# Mutational analysis of a nanobody designed against ankyrin repeat protein 20A5

The target was human putative ankyrin repeat domain-containing protein 20A5.

Target sequence: MKLFGFRSRRGQTVLGSIDHLYTGSGYRIRYSELQKIHKAAVKGDAAEMERCLARRSGDLDALDKQHRTALHLACASGHVKVVTLLVNRKCQIDIYDKENRTPLIQAVHCQEEACAVILLEHGANPNLKDIYGNTALHYAVYSESTSLAEKLLFHGENIEALDKV

Starting nanobody (VHH), numbered sequentially rather than by an antibody scheme: ELQLVESGGGLVQAGGSLTVSCAASGFTISGVAMGWSRQAPGKERELVAAITEDDATVYADTVKGRFTISRDNAKNTLYLQMNSLKPEDTAMYYCAKWTVRGYRYYAYWGQGTQVTVSG

Predicted starting complex, target first:
């Protein structure tokens, strides 16, 4: 059931009168919980992300109050350039947030296919479960997305083809 | 020794129905992610339908409302019921099971069964 499916610009939120931000898929982000690097991830601001990491490279895997990294937030928001930047800097791929969701689970839950593909290419584990017992595949199925399900299920076959002999 | 043997393909007129079957041996299909893909000549293999280990299902947009995936655990057999068939459904249909090893799903595919829709 989708009660408030606002369609905002991707990576942009429909700003309320308070501290709450929503992605295009309805994922809720509280702005006051975010450090500077997390704000850059939510906005999709790759230039600001680079500046944050140049100033403090140790912030690459910094957690917000919900134990989300910049990678979680960029994936939930669909910001492919920021996701690519973070994975190329060798961020940790499978960090759990407070609901035991990895960035891959967040990307699929938010229906951000391009982000999910990037994560899979960089070794994200598709078998990890959140606190509800759900993997990324469960969320692809619940969202009725065979495209996401296919990317998850066929990824190993594609890698085997590249590695044969 | 693991096997997936598809059957039930054939020639069908447009608008008709067909059920393809996938008999599994060497493993129990209950609690295993399985599905059907298809490959038309000159095209890449595409996922048609999948069923998760806890029996949730997903369908490609092109087949929603026309195709139904199901399994009969007693017969260890996966099915794809195809209704309202169209010439565009013409393809080799492959049964798959998926397992996770390390950080990836790995598929075991059957040999496929041809479905040809005329008219």
């Amino acid at each position: 059931m989708k009660l408030f499916g606002f369609r905002s610009r991707r990576g942009q939120t429909v700003l309320g009168s308070i501290d709450h931000l929503y992605t295009g898929s309805g994922y809720r982000i509280r702005y006051s919980e975010l450090q500077k690097i997390h704000k850059a991830a939510v906005k999709g601001d790759a230039a600001e992300m680079e500046r944050c990491l140049a100033r403090r490279s140790g912030d690459l895997d910094a957690l917000d109050k919900q134990h989300r990294t910049a990678l979680h937030l960029a994936c939930a928001s669909g910001h492919v350039k920021v996701v690519t930047l973070l994975v190329n800097r060798k961020c940790q791929i499978d960090i759990y947030d407070k609901e035991n969701r990895t960035p891959l689970i967040q990307a699929v839950h938010c229906q951000e296919e391009a982000c999910a593909v990037i994560l899979l290419e960089h070794g994200a584990n598709p078998n990890l479960k959140d606190i509800y017992g759900n993997t990324a595949l469960h969320y692809a199925v619940y969202s009725e997305s065979t495209s996401l399900a296919e990317k998850l299920l066929f990824h190993g076959e594609n890698i085997e083809a590249l590695d044969k002999v | 020794e693991l096997q997936l043997v598809e059957s039930g393909g054939g020639l069908v007129q447009a608008g008709g129905s067909l059920t393809v079957s996938c008999a599994a041996s060497g493993f129990t299909i209950s609690g295993v992610a399985m599905g059907w893909s298809r490959q038309a000549p000159g095209k890449e293999r595409e996922l048609v339908a999948a069923i998760t280990e806890d029996d949730a299902t997903v369908y490609a947009d092109t087949v929603k409302g026309r195709f139904t995936i199901s399994r009969d655990n007693a017969k260890n057999t996966l099915y794809l019921q195809m209704n309202s068939l169209k010439p565009e459904d013409t393809a080799m249909y492959y049964c798959a099971k998926w397992t996770v090893r390390g950080y990836r799903y790995y598929a075991y595919w059957g040999q496929g069964t041809q479905v040809t829709v005329s008219g």

All structures and outcomes below are computational predictions, and none was tested experimentally.

## Step 1. V58→K

The binder carrying V58→K was predicted to bind far more weakly than the starting design, which remained the template. In CDR2, V58 had packed against target V141, E144, S145 and T146. With lysine there, the binder could not be placed reliably on the target. A long, charged side chain probably fitted poorly in the space occupied by valine, despite the nearby acidic E144.

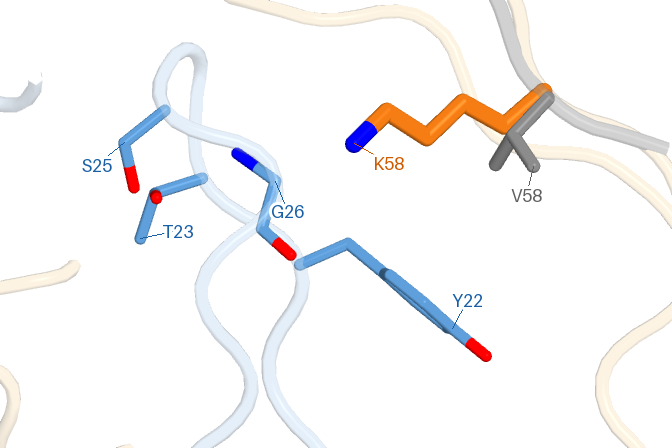
V58→K near target Y22, T23, S25 and G26, with the previous binder superposed on the new pose (old side chain gray, new side chain orange, target residues blue). Each close-up shows one of several predicted models, with close polar atoms joined by dashes; the description keeps to bonds found in a majority of the models.

## Step 2. Y106→T

Y106→T made the nanobody a tighter predicted binder than the template and was carried forward. The CDR3 tyrosine had rested on target G156 and E160, whereas threonine made no persistent contact. The salt bridge from binder K64 to target E144 also disappeared, as did the main-chain hydrogen bond between binder Y105 and target G156. These losses did not explain the improvement.

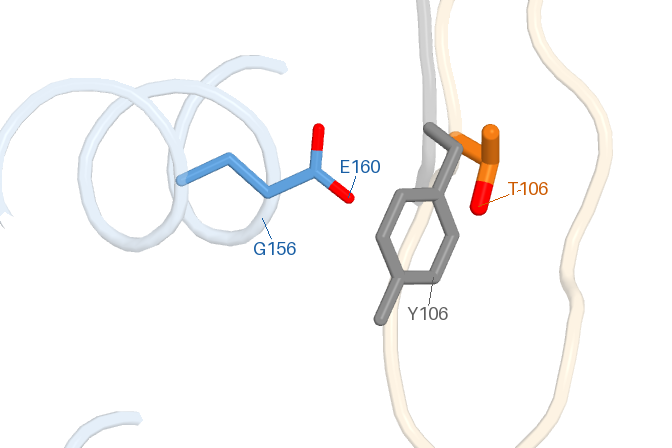
Y106→T with target G156 and E160.

## Step 3. T57→I

Following T57→I, predicted binding was essentially unaltered, and the mutation was not kept. Both side chains only grazed target V141, suggesting that this CDR2 position offered little surface for a more hydrophobic residue to cover. Elsewhere, binder T52 exchanged target V141 for L137, and binder V58 lost target S145. Binder D54 gained a hydrogen bond to target H138, and K64 recovered its salt bridge, without net benefit.

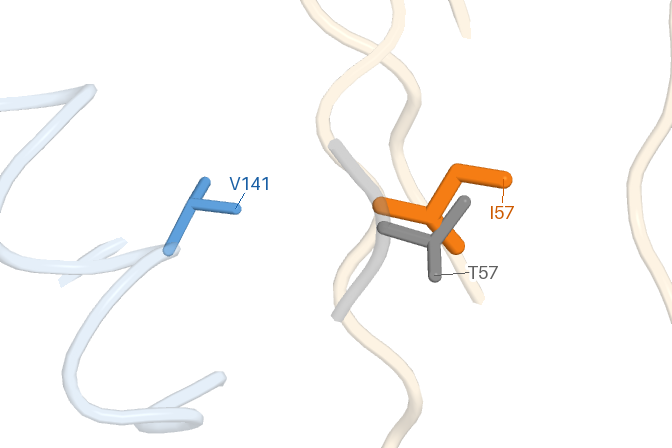
T57→I beside target V141.

## Step 4. Y59→H

Judged against the template, Y59→H conferred improved binding in the model, and it joined Y106→T in the new template. Like tyrosine, histidine at this CDR2 position made only marginal contact with target T146. However, binder framework residues L47 and A60 now packed against T146, and binder K64 formed its salt bridge with target E144. The benefit may have been indirect, with removal of the bulky tyrosine letting neighbouring residues settle against the target.

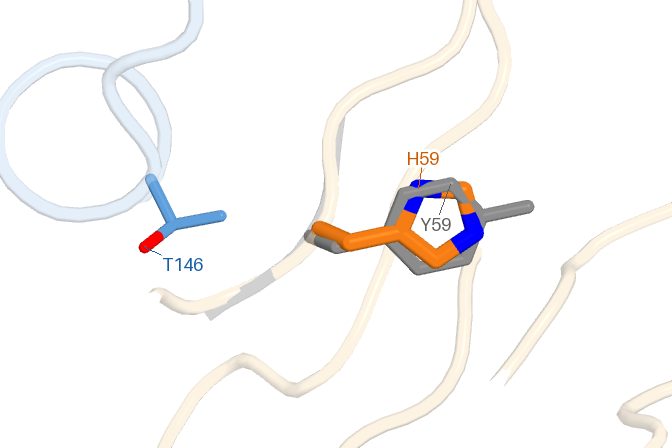
Y59→H beside target T146.

## Step 5. D54→Y

By the model's reckoning, the D54→Y variant bound about as well as the template, which was retained. The CDR2 aspartate had lightly brushed target H138 and Y142. Tyrosine packed against H138 and hydrogen-bonded to the backbone of target G133, while binder A107 gained packing and a backbone hydrogen bond with target E157. The added contacts brought no evident advantage.

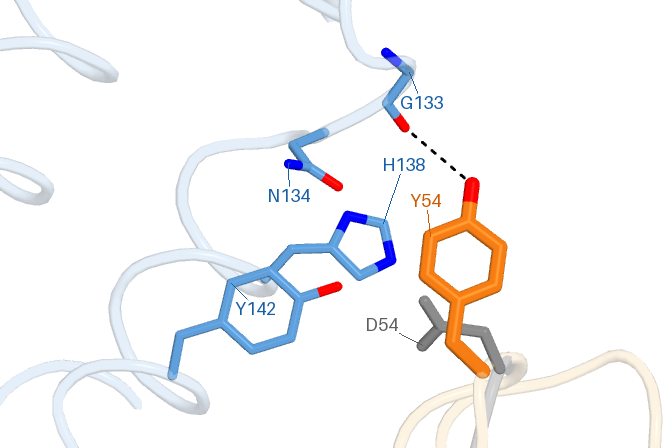
D54→Y with target G133, N134, H138 and Y142.

## Step 6. A56→L

The binder carrying A56→L roughly matched the template in predicted binding and was set aside. Leucine lay against target Y142, as the CDR2 alanine had, so a methyl group appeared sufficient for that contact. Binder L47 also reached target F154, binder T52 reached target L137, and binder D54 hydrogen-bonded to target H138.

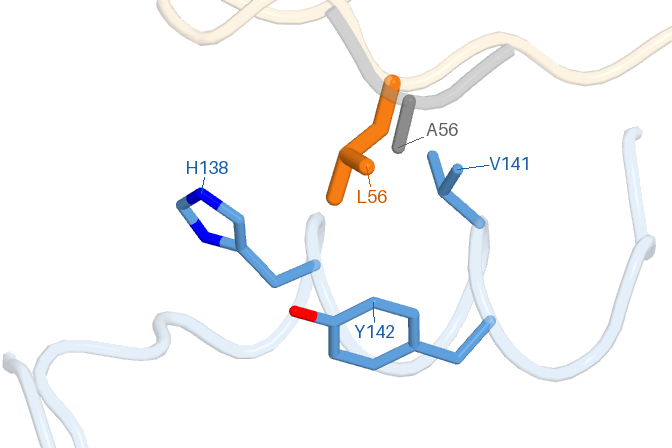
A56→L with target H138, V141 and Y142.

## Step 7. A56→G

A56→G left predicted binding neither appreciably tighter nor looser, and alanine was retained. Glycine gave up the packing against target Y142 and only skimmed V141. Elsewhere, binder R45 formed a salt bridge with target E157, binder T52 met target L137, and binder H59 gained a backbone hydrogen bond to target T146. Together with the leucine variant, this suggested that little depended on side-chain size at position 56.

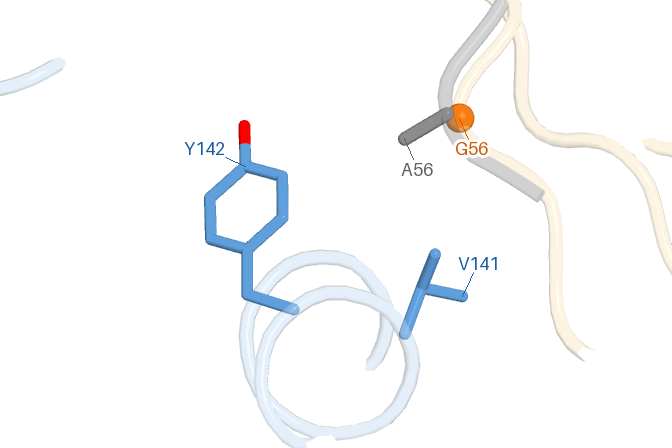
A56→G with target V141 and Y142.

## Step 8. T52→L

Following T52→L, predicted binding was slightly enhanced, and the mutation was added to the template. The CDR2 threonine had contacted target H138 and V141. Leucine kept both contacts and extended to L137 on the same helix, although binder L47 lost its packing against target T146. A longer, nonpolar side chain plausibly suited the hydrophobic surface formed by L137 and V141.

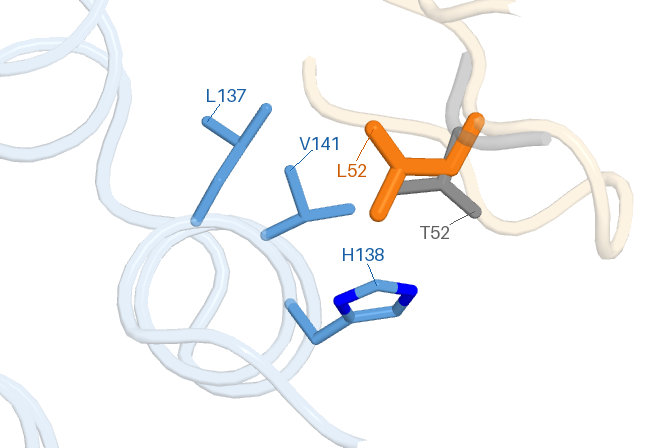
T52→L with target L137, H138 and V141.

## Step 9. V100→S

Judged against the template, V100→S conferred no clear change in computed binding and was not adopted. In CDR3, serine preserved valine's packing against target loop residue N127 and added a hydrogen bond to it. Binder G102 also gained a backbone hydrogen bond to N127, and binder L4 reached target L162 and K164. New hydrogen bonds often yield little because they replace bonds to water, which may have been the case here.

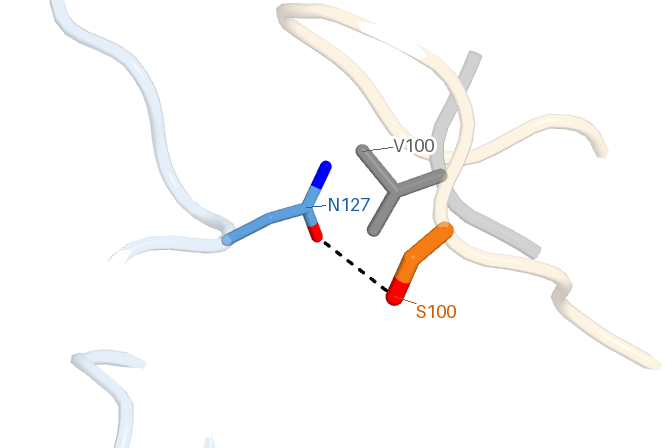
V100→S beside target N127.

## Step 10. Y105→I

In the model's estimate, the Y105→I variant was about as good a binder as the template, and tyrosine was kept. This CDR3 residue had packed against target P126, L137 and L153. Isoleucine retained P126 and L153, binder L47 also reached L153, and binder G102 and R104 gained backbone hydrogen bonds to target N127. This nonpolar patch apparently accepted an aliphatic side chain in place of an aromatic ring.

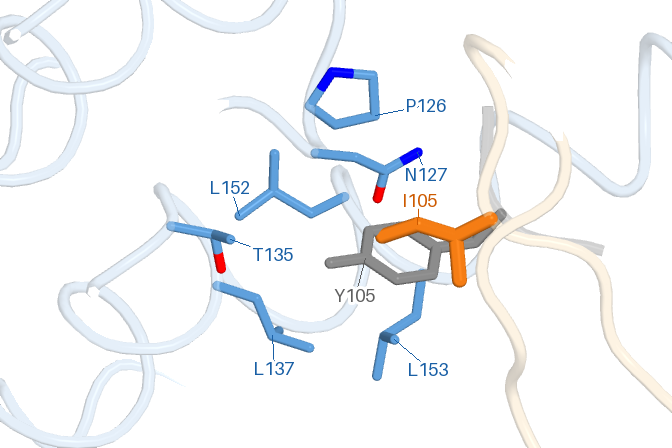
Y105→I with target P126, N127, T135, L137, L152 and L153.

## Step 11. Y103→S

The binder carrying Y103→S was predicted to bind on a par with the template and was not carried forward. Serine contacted target loop residue N125, as the CDR3 tyrosine had, suggesting that the ring was dispensable. Farther away, target T146 gained packing from binder L47 and backbone hydrogen bonds with binder H59 and A60.

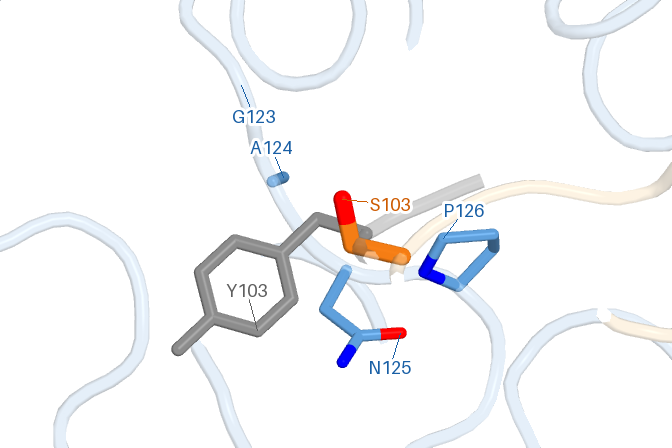
Y103→S with target G123, A124, N125 and P126.

## Step 12. Y103→H

Y103→H made modelled binding neither noticeably tighter nor looser, leaving the template unchanged. Histidine maintained the contact with target N125 and added a hydrogen bond to the backbone of target G123. Gains elsewhere, including binder R104 packing against target E157, came with losses, including the hydrogen bond from binder W109 to E157. Position 103 thus seemed tolerant of quite different side chains.

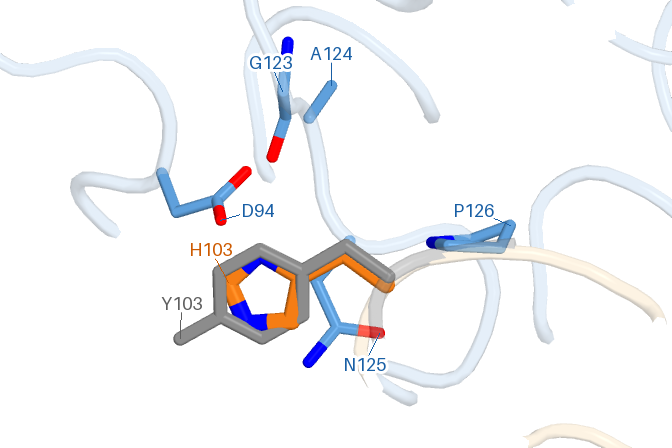
Y103→H with target D94, G123, A124, N125 and P126.

## Step 13. V58→S

Following V58→S, predicted binding was reduced, and valine was retained. Serine still packed against target V141 and E144, but it lost S145 and replaced packing against T146 with a hydrogen bond. Binder W109 lost its hydrogen bond to target E157, while binder L2, L47 and H59 gained contacts. Taken with the lysine variant, this suggested that the site preferred a compact, nonpolar side chain, whose packing a hydroxyl group could not replace.

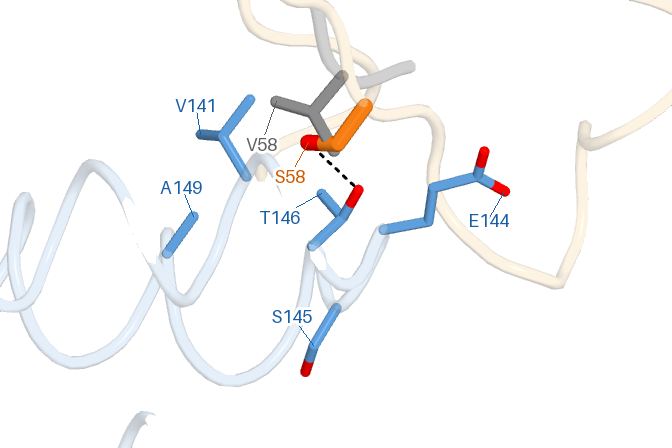
V58→S with target V141, E144, S145, T146 and A149.

## Step 14. W98→Y

Relative to the template, W98→Y conferred little change in predicted binding and was not kept. The CDR3 tryptophan had covered target helix residues L153 and F154, whereas tyrosine packed only against L153. Binder L47 and T106 gained contacts with target L153 and I159, respectively, and binder W109 lost its hydrogen bond to target E157. A smaller aromatic side chain appeared adequate for this hydrophobic surface.

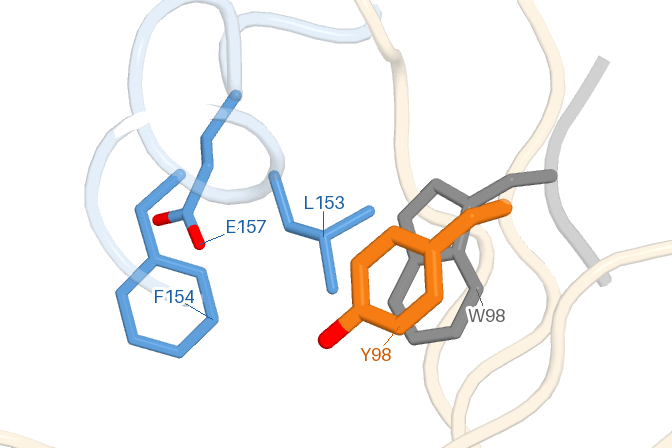
W98→Y with target L153, F154 and E157.

## Step 15. H59→L

By the model's reckoning, the H59→L variant bound about as well as the template, so histidine stayed. Both residues made only glancing contact with target T146. Binder R45 reached target F154 and I159, and binder A107 reached target L162, while the hydrogen bond from binder W109 was again lost. The earlier gain at position 59 may therefore have owed more to removing tyrosine than to any chemistry specific to histidine.

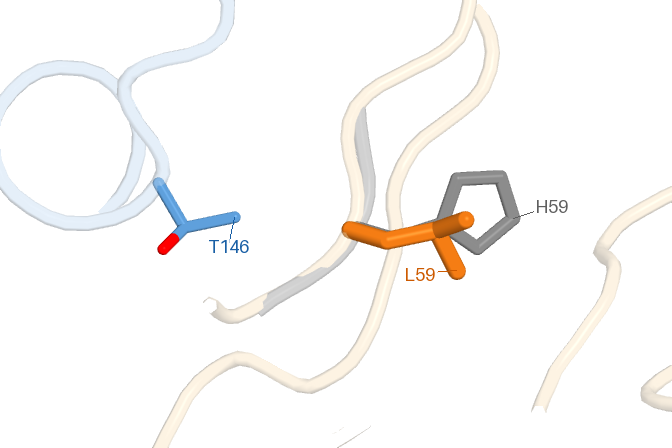
H59→L beside target T146.

## Step 16. V100→P

The binder carrying V100→P approximately equalled the template in computed binding and was set aside. Proline rested against target N127, as valine had. Among other changes, binder G102 gained a backbone hydrogen bond to N127, and binder W109 lost its contacts with target F154 and E157. Tolerance of both serine and the conformationally restricted proline suggested that position 100 imposed few demands.

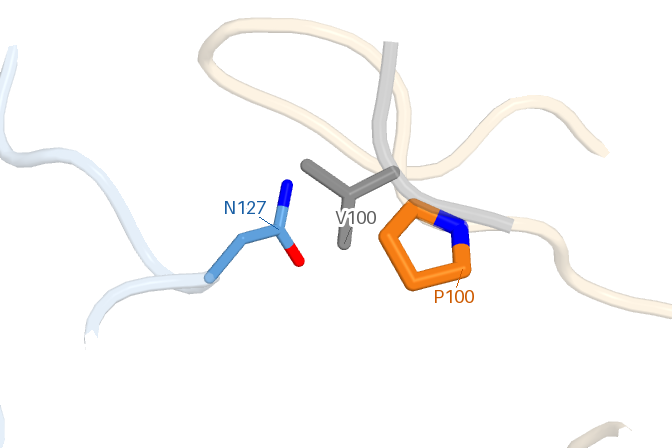
V100→P beside target N127.

## Step 17. W98→L

W98→L made the nanobody a far looser predicted binder than the template and was discarded. Tryptophan had packed against target L153 and F154, but the leucine variant yielded no dependable binding geometry from which to read new contacts. Because tyrosine had been tolerated, hydrophobicity alone seemed insufficient, and a broad, flat aromatic face was probably needed against this helix.

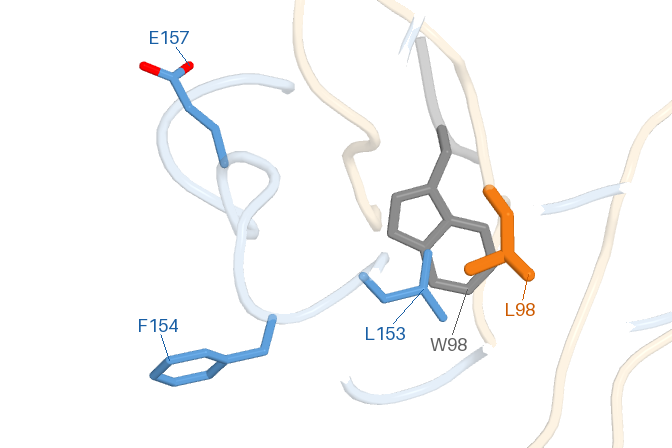
W98→L with target L153, F154 and E157.

## Step 18. Y105→D

Following Y105→D, predicted binding was greatly reduced, and the template was retained. Tyrosine had covered target P126, L137 and L153, whereas aspartate held no stable contact and the binder shifted on the target. Binder S37 and R45 now met target F154, but contacts with target S145, T146 and E157 were lost. Since isoleucine had been accepted, the likely cause was the cost of placing a short, charged side chain against a nonpolar patch.

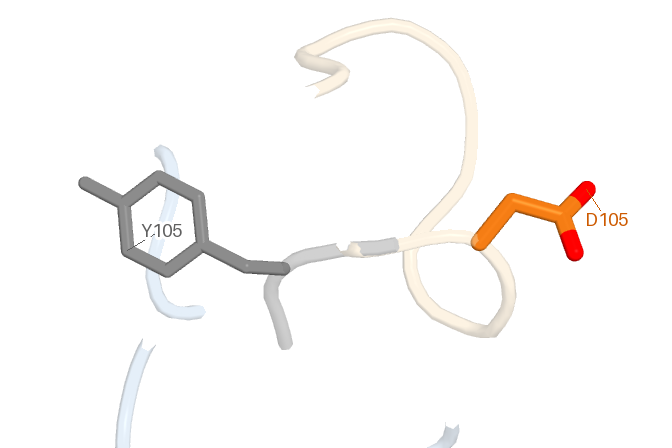
Y105→D, with the previous binder superposed on the new pose and no target residue near enough to be drawn.

## Final design and preferences of the target

The best design was the template established in step 8, which combined T52→L, Y59→H and Y106→T. It was predicted to bind far better than the starting nanobody, and its interface was modelled with confidence.

Final sequence: ELQLVESGGGLVQAGGSLTVSCAASGFTISGVAMGWSRQAPGKERELVAAILEDDATVHADTVKGRFTISRDNAKNTLYLQMNSLKPEDTAMYYCAKWTVRGYRYTAYWGQGTQVTVSG

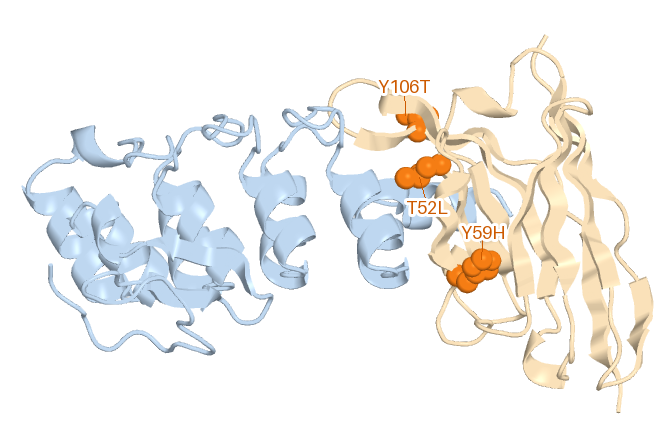
The final complex, with the target in pale blue, the binder in pale orange and the side chains that differ from the start as orange spheres.

The predictions favored a binder that covered the target's helical surface around L137, V141, L153 and F154 with well-fitted, largely nonpolar side chains. Binder positions 58, 98 and 105 appeared to carry the interface. They called for a compact hydrophobic residue such as valine at 58, an aromatic residue at 98, and a sizeable hydrophobic residue, either tyrosine or isoleucine, at 105. Leucine at 52 added a slight advantage. Binder framework residues L47, A60, K64 and W109 also contacted the target, although their importance was not tested.

The model also favored replacing tyrosine at two binder positions where the new residue made little direct contact, with histidine or leucine at 59 and threonine at 106. Positions 54, 56, 57, 100 and 103 accepted the mutations tried but gained nothing from extra packing or hydrogen bonds. The changes to avoid, according to the predictions, were lysine or serine at 58, a non-aromatic residue such as leucine at 98, and a charged residue such as aspartate at 105.